The surface this nanobody covers is a largely helical face of a bacterial Transposase IS200-like domain-containing protein, where aromatic side chains lie among positively charged arginines.

Target sequence: MPGPLHFSRRNLPHFRLDGASYFITWRLHPTQKELSETERDGVVAILRRFEGHRYRLHGYVVMNDHVHVMVEAVEPWRLHQILHSWKSFSAYTLQRRYGRLGSVWQDESFDRVIRDEAEYAEKRTYILNNPAKRWPNMAGYPWVWAVGE

Starting nanobody: EVQLQASGGGLVQAGGSLRLSCAASGRTRDVVESAWFRQAPGKEREFVTAIQLVVDFTSYTDSVKGRFTISRDNAKNTVYLEMNSLKPEDTAVYYCATRDLDSISPDYEVKDFDYWGQGTQVTVSS

Modelled complex:
């Protein structure tokens, strides 16, 4: 395990974590075929549905087989509720509209609190560059976004 | 606290048409799906059709496919059910229902829906 986030925030006055920001990853179940373009459209719509109400998005990318999100929960909503809702609603949508069978997402998800401005910038860059890293010759990947884009 | 007002039922001859309306009011922010259910005499309430409001797709029970169309008017916060080519077996009390994001599941069971309108009677005579 990486150490606890023992360097979190206490000496970083210019980075505010009042509504802690998280970097989250989850993946398609290994039995599932890759997400189609229209399925990625649906996942993006679901991620954005409650922006400004339950959470604030700082960035996301919906890849062919996994999702990364930078997000800040808005009280009284907690991160695990937000993540559960995203995964369950998108799984329902993929099953009902696109005929997917069985578990859509892996049960496990990765999350990590963003501790400082340097980590925030690193994760933002990681999200924005993820498609080019995977598909170096692709231009104009639609299913990626971050604040300031 | 979502309130649903269903209307548009009536008596119609076989082969005829009706349009049902379901107007929603109150705290509708969390609503992500609207549906119609029906209950024929002596039977349990059963799923007819649904429209998902985020990704905008529709589902229909097999017996109504091609004859019924669910639609919505976001400006009026209203969902419609256009029923064409009506048959005597479509006779039932029709109920509109909604569910919030946190109640979404793969199933269209009565227990999976959070808010219900009053029923409106549809009677199809031969």
């Amino acid at each position: 395990m990486p150490g606890p986030l023992h360097f979190s925030r206490r000496n970083l006055p210019h980075f505010r974590l009042d509504g802690a920001s998280y970097f989250i990853t989850w993946r398609l179940h290994p039995t599932q075929k890759e997400l189609s373009e229209t399925e990625r459209d649906g996942v993006v719509a679901i991620l954005r549905r409650f922006e400004g109400h339950r959470y604030r998005l700082h960035g996301y990318v919906v890849m062919n087989d996994h999702v990364h999100v930078m997000v800040e929960a808005v009280e009284p909503w907690r991160l695990h509720q937000i993540l559960h809702s995203w995964k369950s609603f998108s799984a329902y949508t993929l099953q009902r509209r696109y005929g997917r069978l069985g578990s859509v997402w892996q049960d496990e998800s990765f999350d990590r609190v963003i501790r400082d401005e340097a980590e925030y910038a690193e994760k933002r860059t990681y999200i924005l560059n993820n498609p080019a890293k995977r598909w170096p010759n692709m231009a104009g990947y639609p299913w990626v976004w971050a604040v300031g884009e | 606290e979502v309130q649903l007002q269903a209307s548009g039922g009536g008596l119609v001859q076989a082969g005829g048409s009706l349009r049902l309306s379901c107007a929603a009011s109150g705290r509708t922010r969390d609503v992500v799906e609207s549906a119609w259910f029906r209950q024929a005499p002596g039977k349990e309430r059963e799923f007819v059709t649904a429209i998902q409001l985020v990704v905008d797709f529709t589902s229909y029970t097999d017996s109504v496919k091609g004859r019924f169309t669910i639609s919505r008017d976001n400006a009026k916060n209203t969902v419609y059910l256009e029923m064409n080519s009506l048959k005597p077996e479509d006779t039932a009390v029709y109920y509109c229902a909604t569910r919030d994001l946190d109640s979404i599941s793969p199933d269209y069971e009565v227990k999976d829906f959070d808010y219900w309108g009053q029923g409106t009677q549809v009677t199809v005579s031969s």

Nothing here is measured in a lab: every structure and outcome is a computed prediction. Numbering runs sequentially along each chain, not by an antibody scheme. Binder residues go by position, while names such as F89 always belong to the target. Each variant is compared with the baseline, the best design so far.

Position 108, in CDR3, holds a tyrosine that hydrogen bonds to the target's Y92 and R96 and rests against R96. Is Y to R an upgrade? Yes, a predicted upgrade, and it becomes the baseline. The arginine keeps the bond to Y92 and still lies against R96, despite their like charges, so the contacts do not explain the gain.

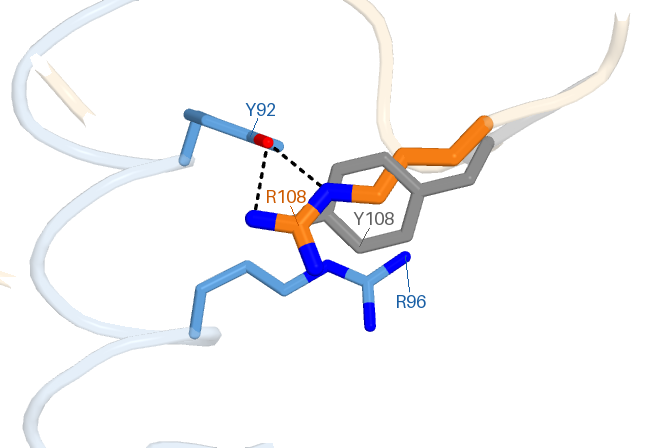
Y to R at position 108, with the old side chain gray, the new one orange, and target Y92 and R96 blue. Throughout, dashed lines are the polar contacts of just the one model drawn; the text goes by what most predictions agree on, which may be fewer bonds.

Nearby, isoleucine touches the target's F89 and Y92. What would you expect from I to F at position 104? Expect much weaker binding, with no reliable placement of the binder. A rigid ring may fit differently from a branched chain, but the cause is unclear.

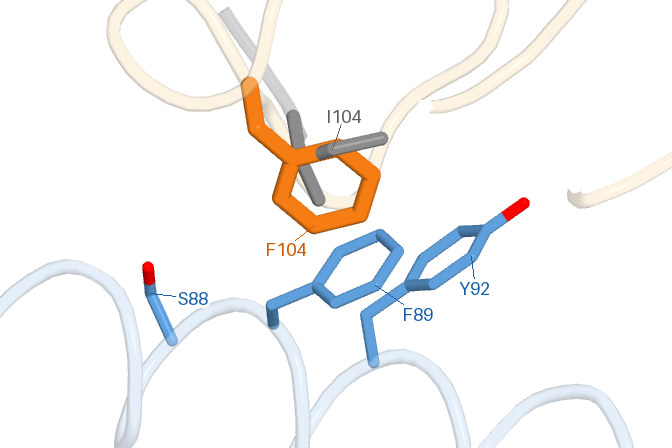
I to F at position 104, beside target S88, F89 and Y92.

In CDR1, arginine at position 29 bonds to the target's H53 and, through its backbone, R49. Take R to F there, I to P at position 104 and R to Y at position 108, both beside Y92: gain, loss or neutral? A large predicted loss. The phenylalanine meets F50 and H53 and the tyrosine regains its bond to R96, but proline gives up F89, and position 101 loses F50 and S85. Poorer CDR3 packing may be responsible.

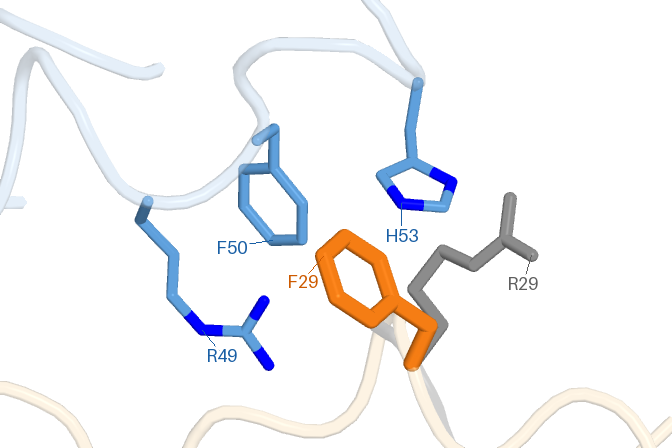
R to F at position 29, beside target R49, F50 and H53.

Return to the isoleucine against F89 and Y92. Is I to Y at position 104 an upgrade? Yes, the prediction improves, and tyrosine is carried forward. It touches both target rings, and the proline at position 106 now rests on Y92, while positions 33 and 99 lose their bonds to it. Since phenylalanine fares so poorly, the hydroxyl presumably matters, though no contact shows how.

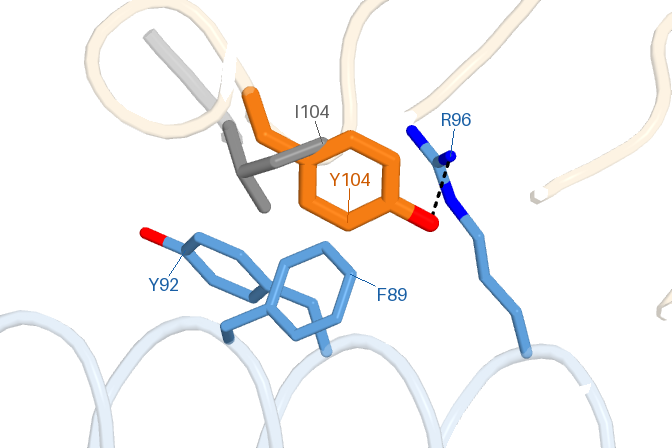
I to Y at position 104, beside target F89, Y92 and R96.

In CDR2, position 52 touches the target's F89 and bonds to T93, and position 54 nestles among A45, I46, R49 and F89. What should follow from Q to M at position 52 and V to W at position 54, with D to Q at position 107, which grazes R96? Much weaker predicted binding, without a dependable pose. Tryptophan may be too bulky for the valine's niche, though no change is tested alone.

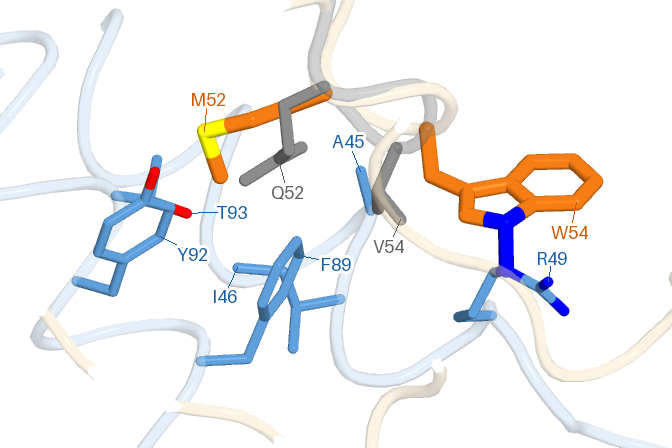
V to W at position 54 and Q to M at position 52, near target A45, I46, R49, F89 and T93.

The binder's arginines at positions 99 and 108 sit near R96, and its aspartate at position 102 forms a salt bridge with R54. How would you classify R to F at position 99, D to N at position 102 and R to G at position 108? As a heavy predicted loss, leaving the binder's placement uncertain. Neutralizing the partner of R54 is one plausible cause, and a loop loosened by glycine is another.

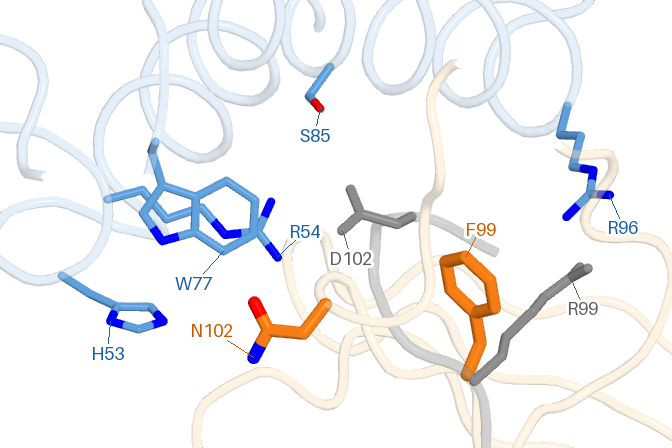
D to N at position 102 and R to F at position 99, laid onto the earlier pose near target R54 and R96.

Leucine at position 101 lies against the target's F50, S85 and F89. Is L to T an upgrade? No, a severe predicted downgrade, and no convincing complex forms. Threonine probably brings a hydroxyl into a greasy spot that offers little in return for the water it sheds.

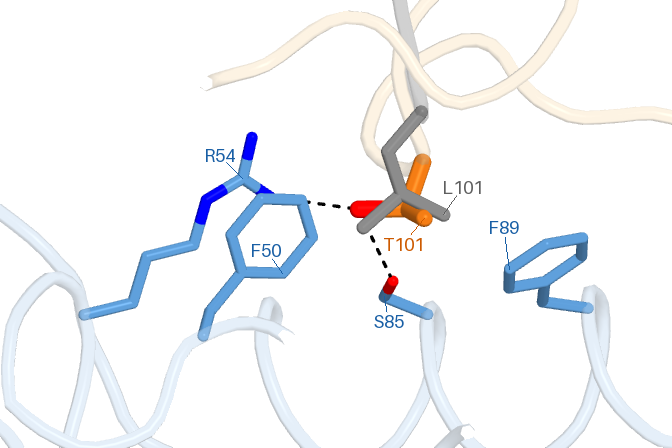
L to T at position 101, beside target F50, R54, S85 and F89.

What would you expect from L to D at that same position 101, plus V to D at position 31, whose backbone bonds to R49, and R to K at position 108, against R96? Expect far weaker binding. The pose is unresolved, but burying a charge beside two phenylalanines is the likeliest problem of the three.

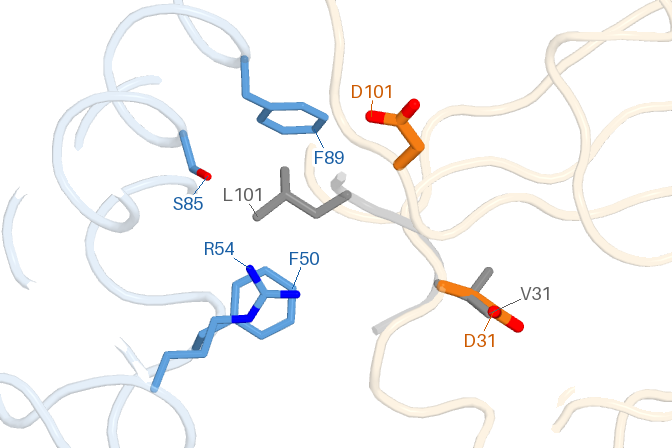
L to D at position 101 and V to D at position 31, laid onto the earlier pose near target F50, R54 and F89.

Now combine R to F at position 29, next to H53, with L to V at position 101, on the aromatic patch, and D to E at position 102, paired with R54. Gain, loss or neutral? A predicted gain, and all three enter the baseline. Phenylalanine adds contact with F50, valine keeps F50 and F89, and glutamate preserves the salt bridge. The credit cannot be divided, but valine is about threonine's size, which suggests that threonine's trouble is polarity.

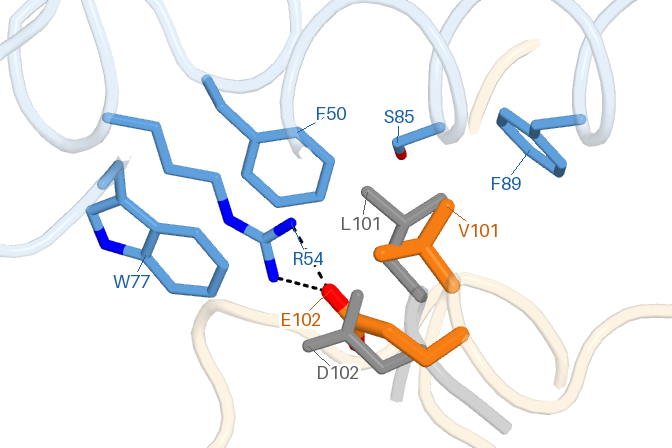
L to V at position 101 and D to E at position 102, near target F50, R54 and F89.

Position 31 bonds to the target's R49, position 52 contacts F89 and T93, and position 108 sits near R96. Is it an upgrade to make V to I, Q to N and R to Y, respectively? No, more of a predicted sidegrade, so the baseline stands. The first two keep their contacts, and tyrosine bonds to R96. Arginine's earlier advantage may depend on its surroundings, or be offset here.

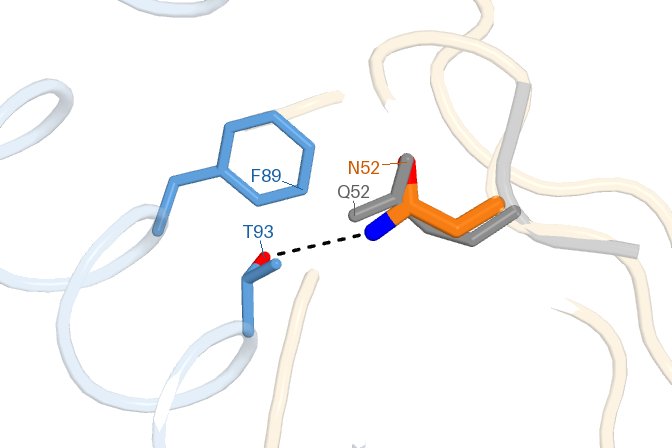
Q to N at position 52, beside target F89 and T93.

The binder's new phenylalanine leans on F50 and H53. What should F to M at position 29 do? Expect roughly unchanged binding, with phenylalanine staying in the baseline. Methionine loses F50 but keeps H53 and the backbone bond to R49, and position 30 regains a bond to H53, perhaps compensating.

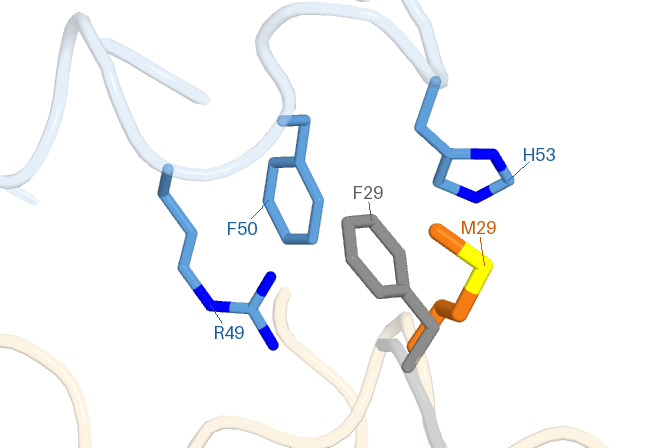
F to M at position 29, beside target R49, F50 and H53.

And F to L at position 29, replacing the same ring: gain, loss or neutral? Neutral in the prediction, and not adopted. Leucine reproduces methionine's contacts, so reaching F50 from here appears optional.

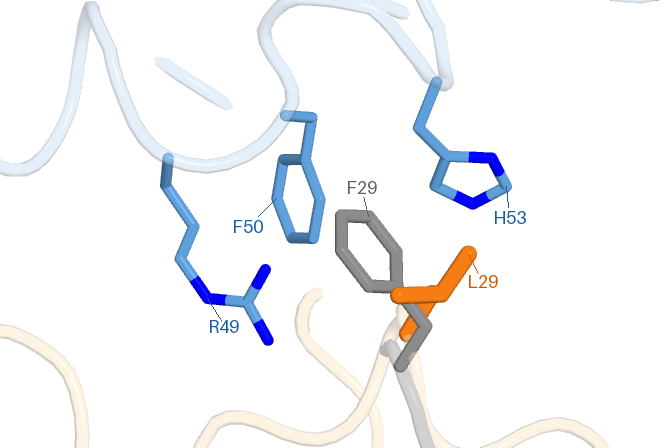
F to L at position 29, beside target R49, F50 and H53.

In CDR2, position 57 lies against the target's R96 and R97, and position 59 just brushes R96. Is F to N at position 57 and S to A at position 59, with F to M at position 29, an upgrade? No, a steep predicted downgrade, with no trustworthy pose. Methionine alone is tolerated, so suspicion falls mainly on losing the ring at position 57, a flat face for arginines to lie on.

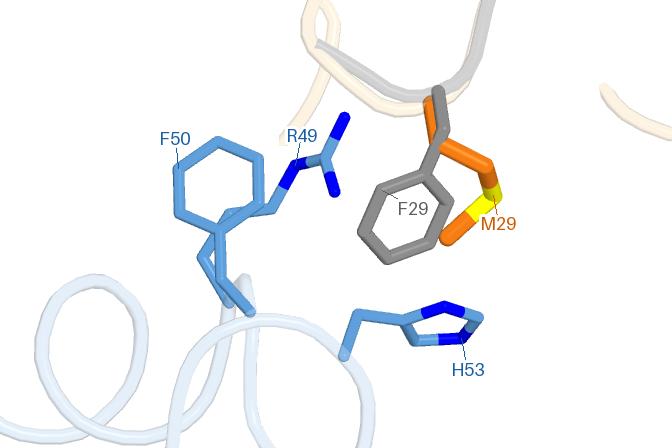
F to M at position 29, laid onto the earlier pose beside target R49, F50 and H53.

A valine in CDR1 touches the target's F89. What would you expect from V to L at position 32, just one carbon more? Expect much weaker binding. The binder finds no settled position, perhaps because leucine's longer reach crowds a snug site.

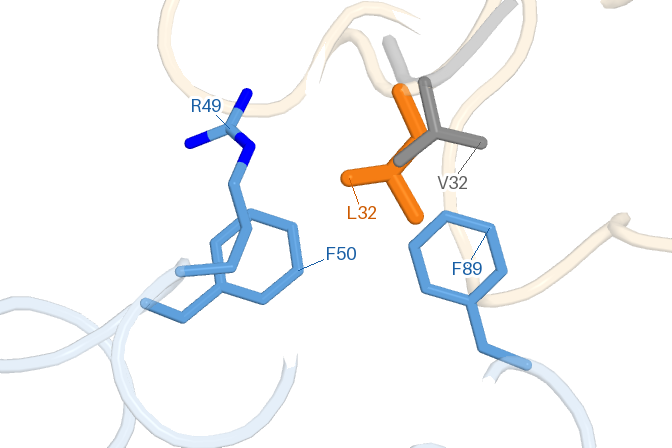
V to L at position 32, beside target R49, F50 and F89.

Where would you place V to R at position 32, E to S at position 102 and Y to N at position 104, replacing partners of F89, R54 and Y92? Among the large predicted losses. No credible pose emerges, and both the missing salt bridge and the polar groups facing aromatic rings could contribute.

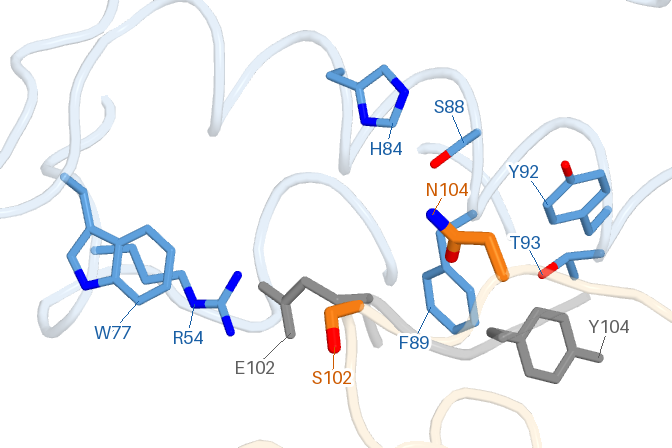
Y to N at position 104 and E to S at position 102, laid onto the earlier pose near target R54, F89 and Y92.

Valine at position 55 sits against the target's G42 and T93. Is V to T there an upgrade, together with F to S at position 29, by F50 and H53, and V to I at position 32, by F89? No, a major predicted downgrade. Serine keeps only the backbone bond, threonine merely skims the target, and isoleucine touches R49 as well as F89. The lost nonpolar packing may be the cost, though extra bulk at position 32 could also hurt.

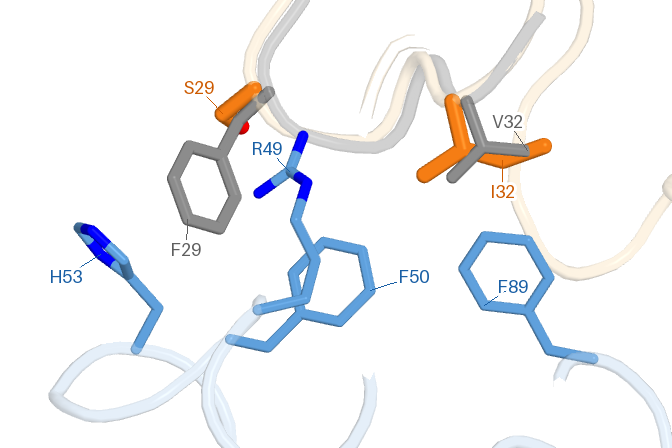
F to S at position 29 and V to I at position 32, near target R49, F50, H53 and F89.

Aspartate at position 30 also pairs with the target's R54. What would you expect from D to N there, with F to N at position 29 and F to Q at position 57, removing the rings beside H53 and R96? Expect far weaker binding, with the placement in doubt. These amides probably replace neither the charge nor the broad nonpolar surfaces.

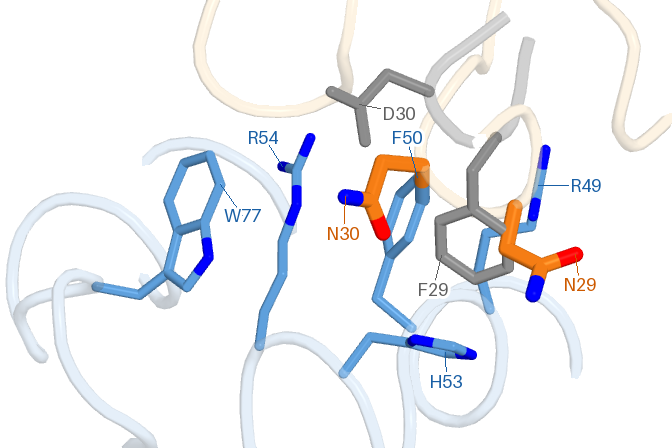
D to N at position 30 and F to N at position 29, near target F50, H53 and R54.

Consider F to L at position 29, by F50 and H53, with Q to K at position 52 and Y to R at position 104, both on F89. Gain, loss or neutral? A large predicted loss, without a clear pose. Leucine alone is harmless, so the likely trouble is positive charge on an aromatic patch bordered by arginines.

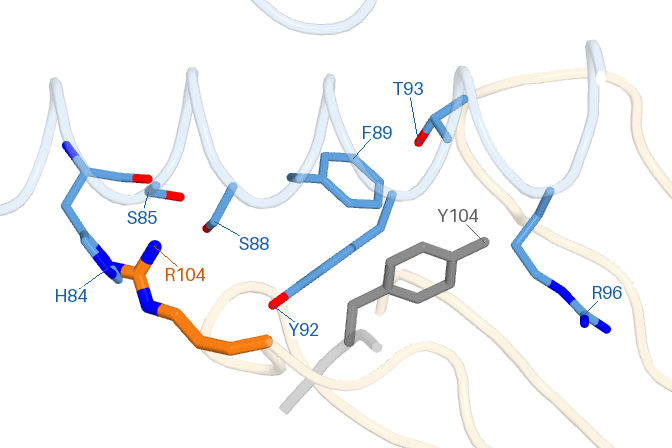
Y to R at position 104, laid onto the earlier pose near target F89, Y92 and R96.

The best design overall carries R to F at position 29, L to V at position 101, D to E at position 102, I to Y at position 104 and Y to R at position 108. It is predicted to bind far better than the start, with a confidently modelled interface.

Final sequence: EVQLQASGGGLVQAGGSLRLSCAASGRTFDVVESAWFRQAPGKEREFVTAIQLVVDFTSYTDSVKGRFTISRDNAKNTVYLEMNSLKPEDTAVYYCATRDVESYSPDREVKDFDYWGQGTQVTVSS

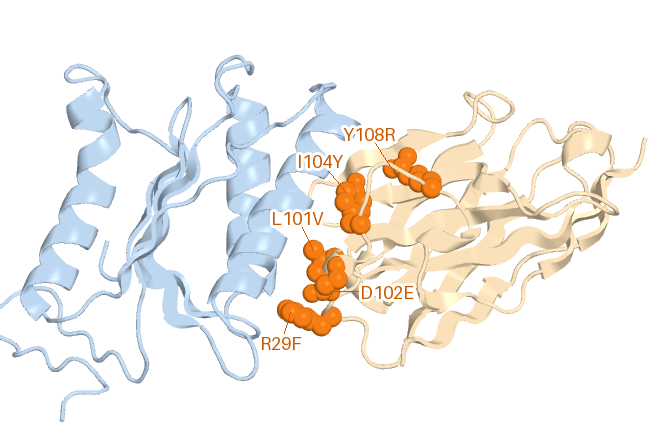
The final complex, with the target pale blue, the binder pale orange and the side chains that differ from the start as orange spheres.

What, then, does this target want? The predictions favor closely fitted nonpolar side chains around its F50 and F89: valine at binder positions 32 and 54, and valine or leucine at position 101. They favor tyrosine at position 104, against F89 and Y92. With less certainty, since these changes come in groups, they favor acids at positions 30 and 102 for R54, an amide at position 52 for T93, valine at position 55, and a ring at position 57 for R96 and R97. Position 29 accepts phenylalanine, methionine or leucine, and arginine is preferred to tyrosine at position 108 when changed alone.

The predictions argue most directly against threonine at position 101, leucine at position 32 and phenylalanine at position 104. More tentatively, they discourage putting charge on the aromatic patch or removing the acids that face R54.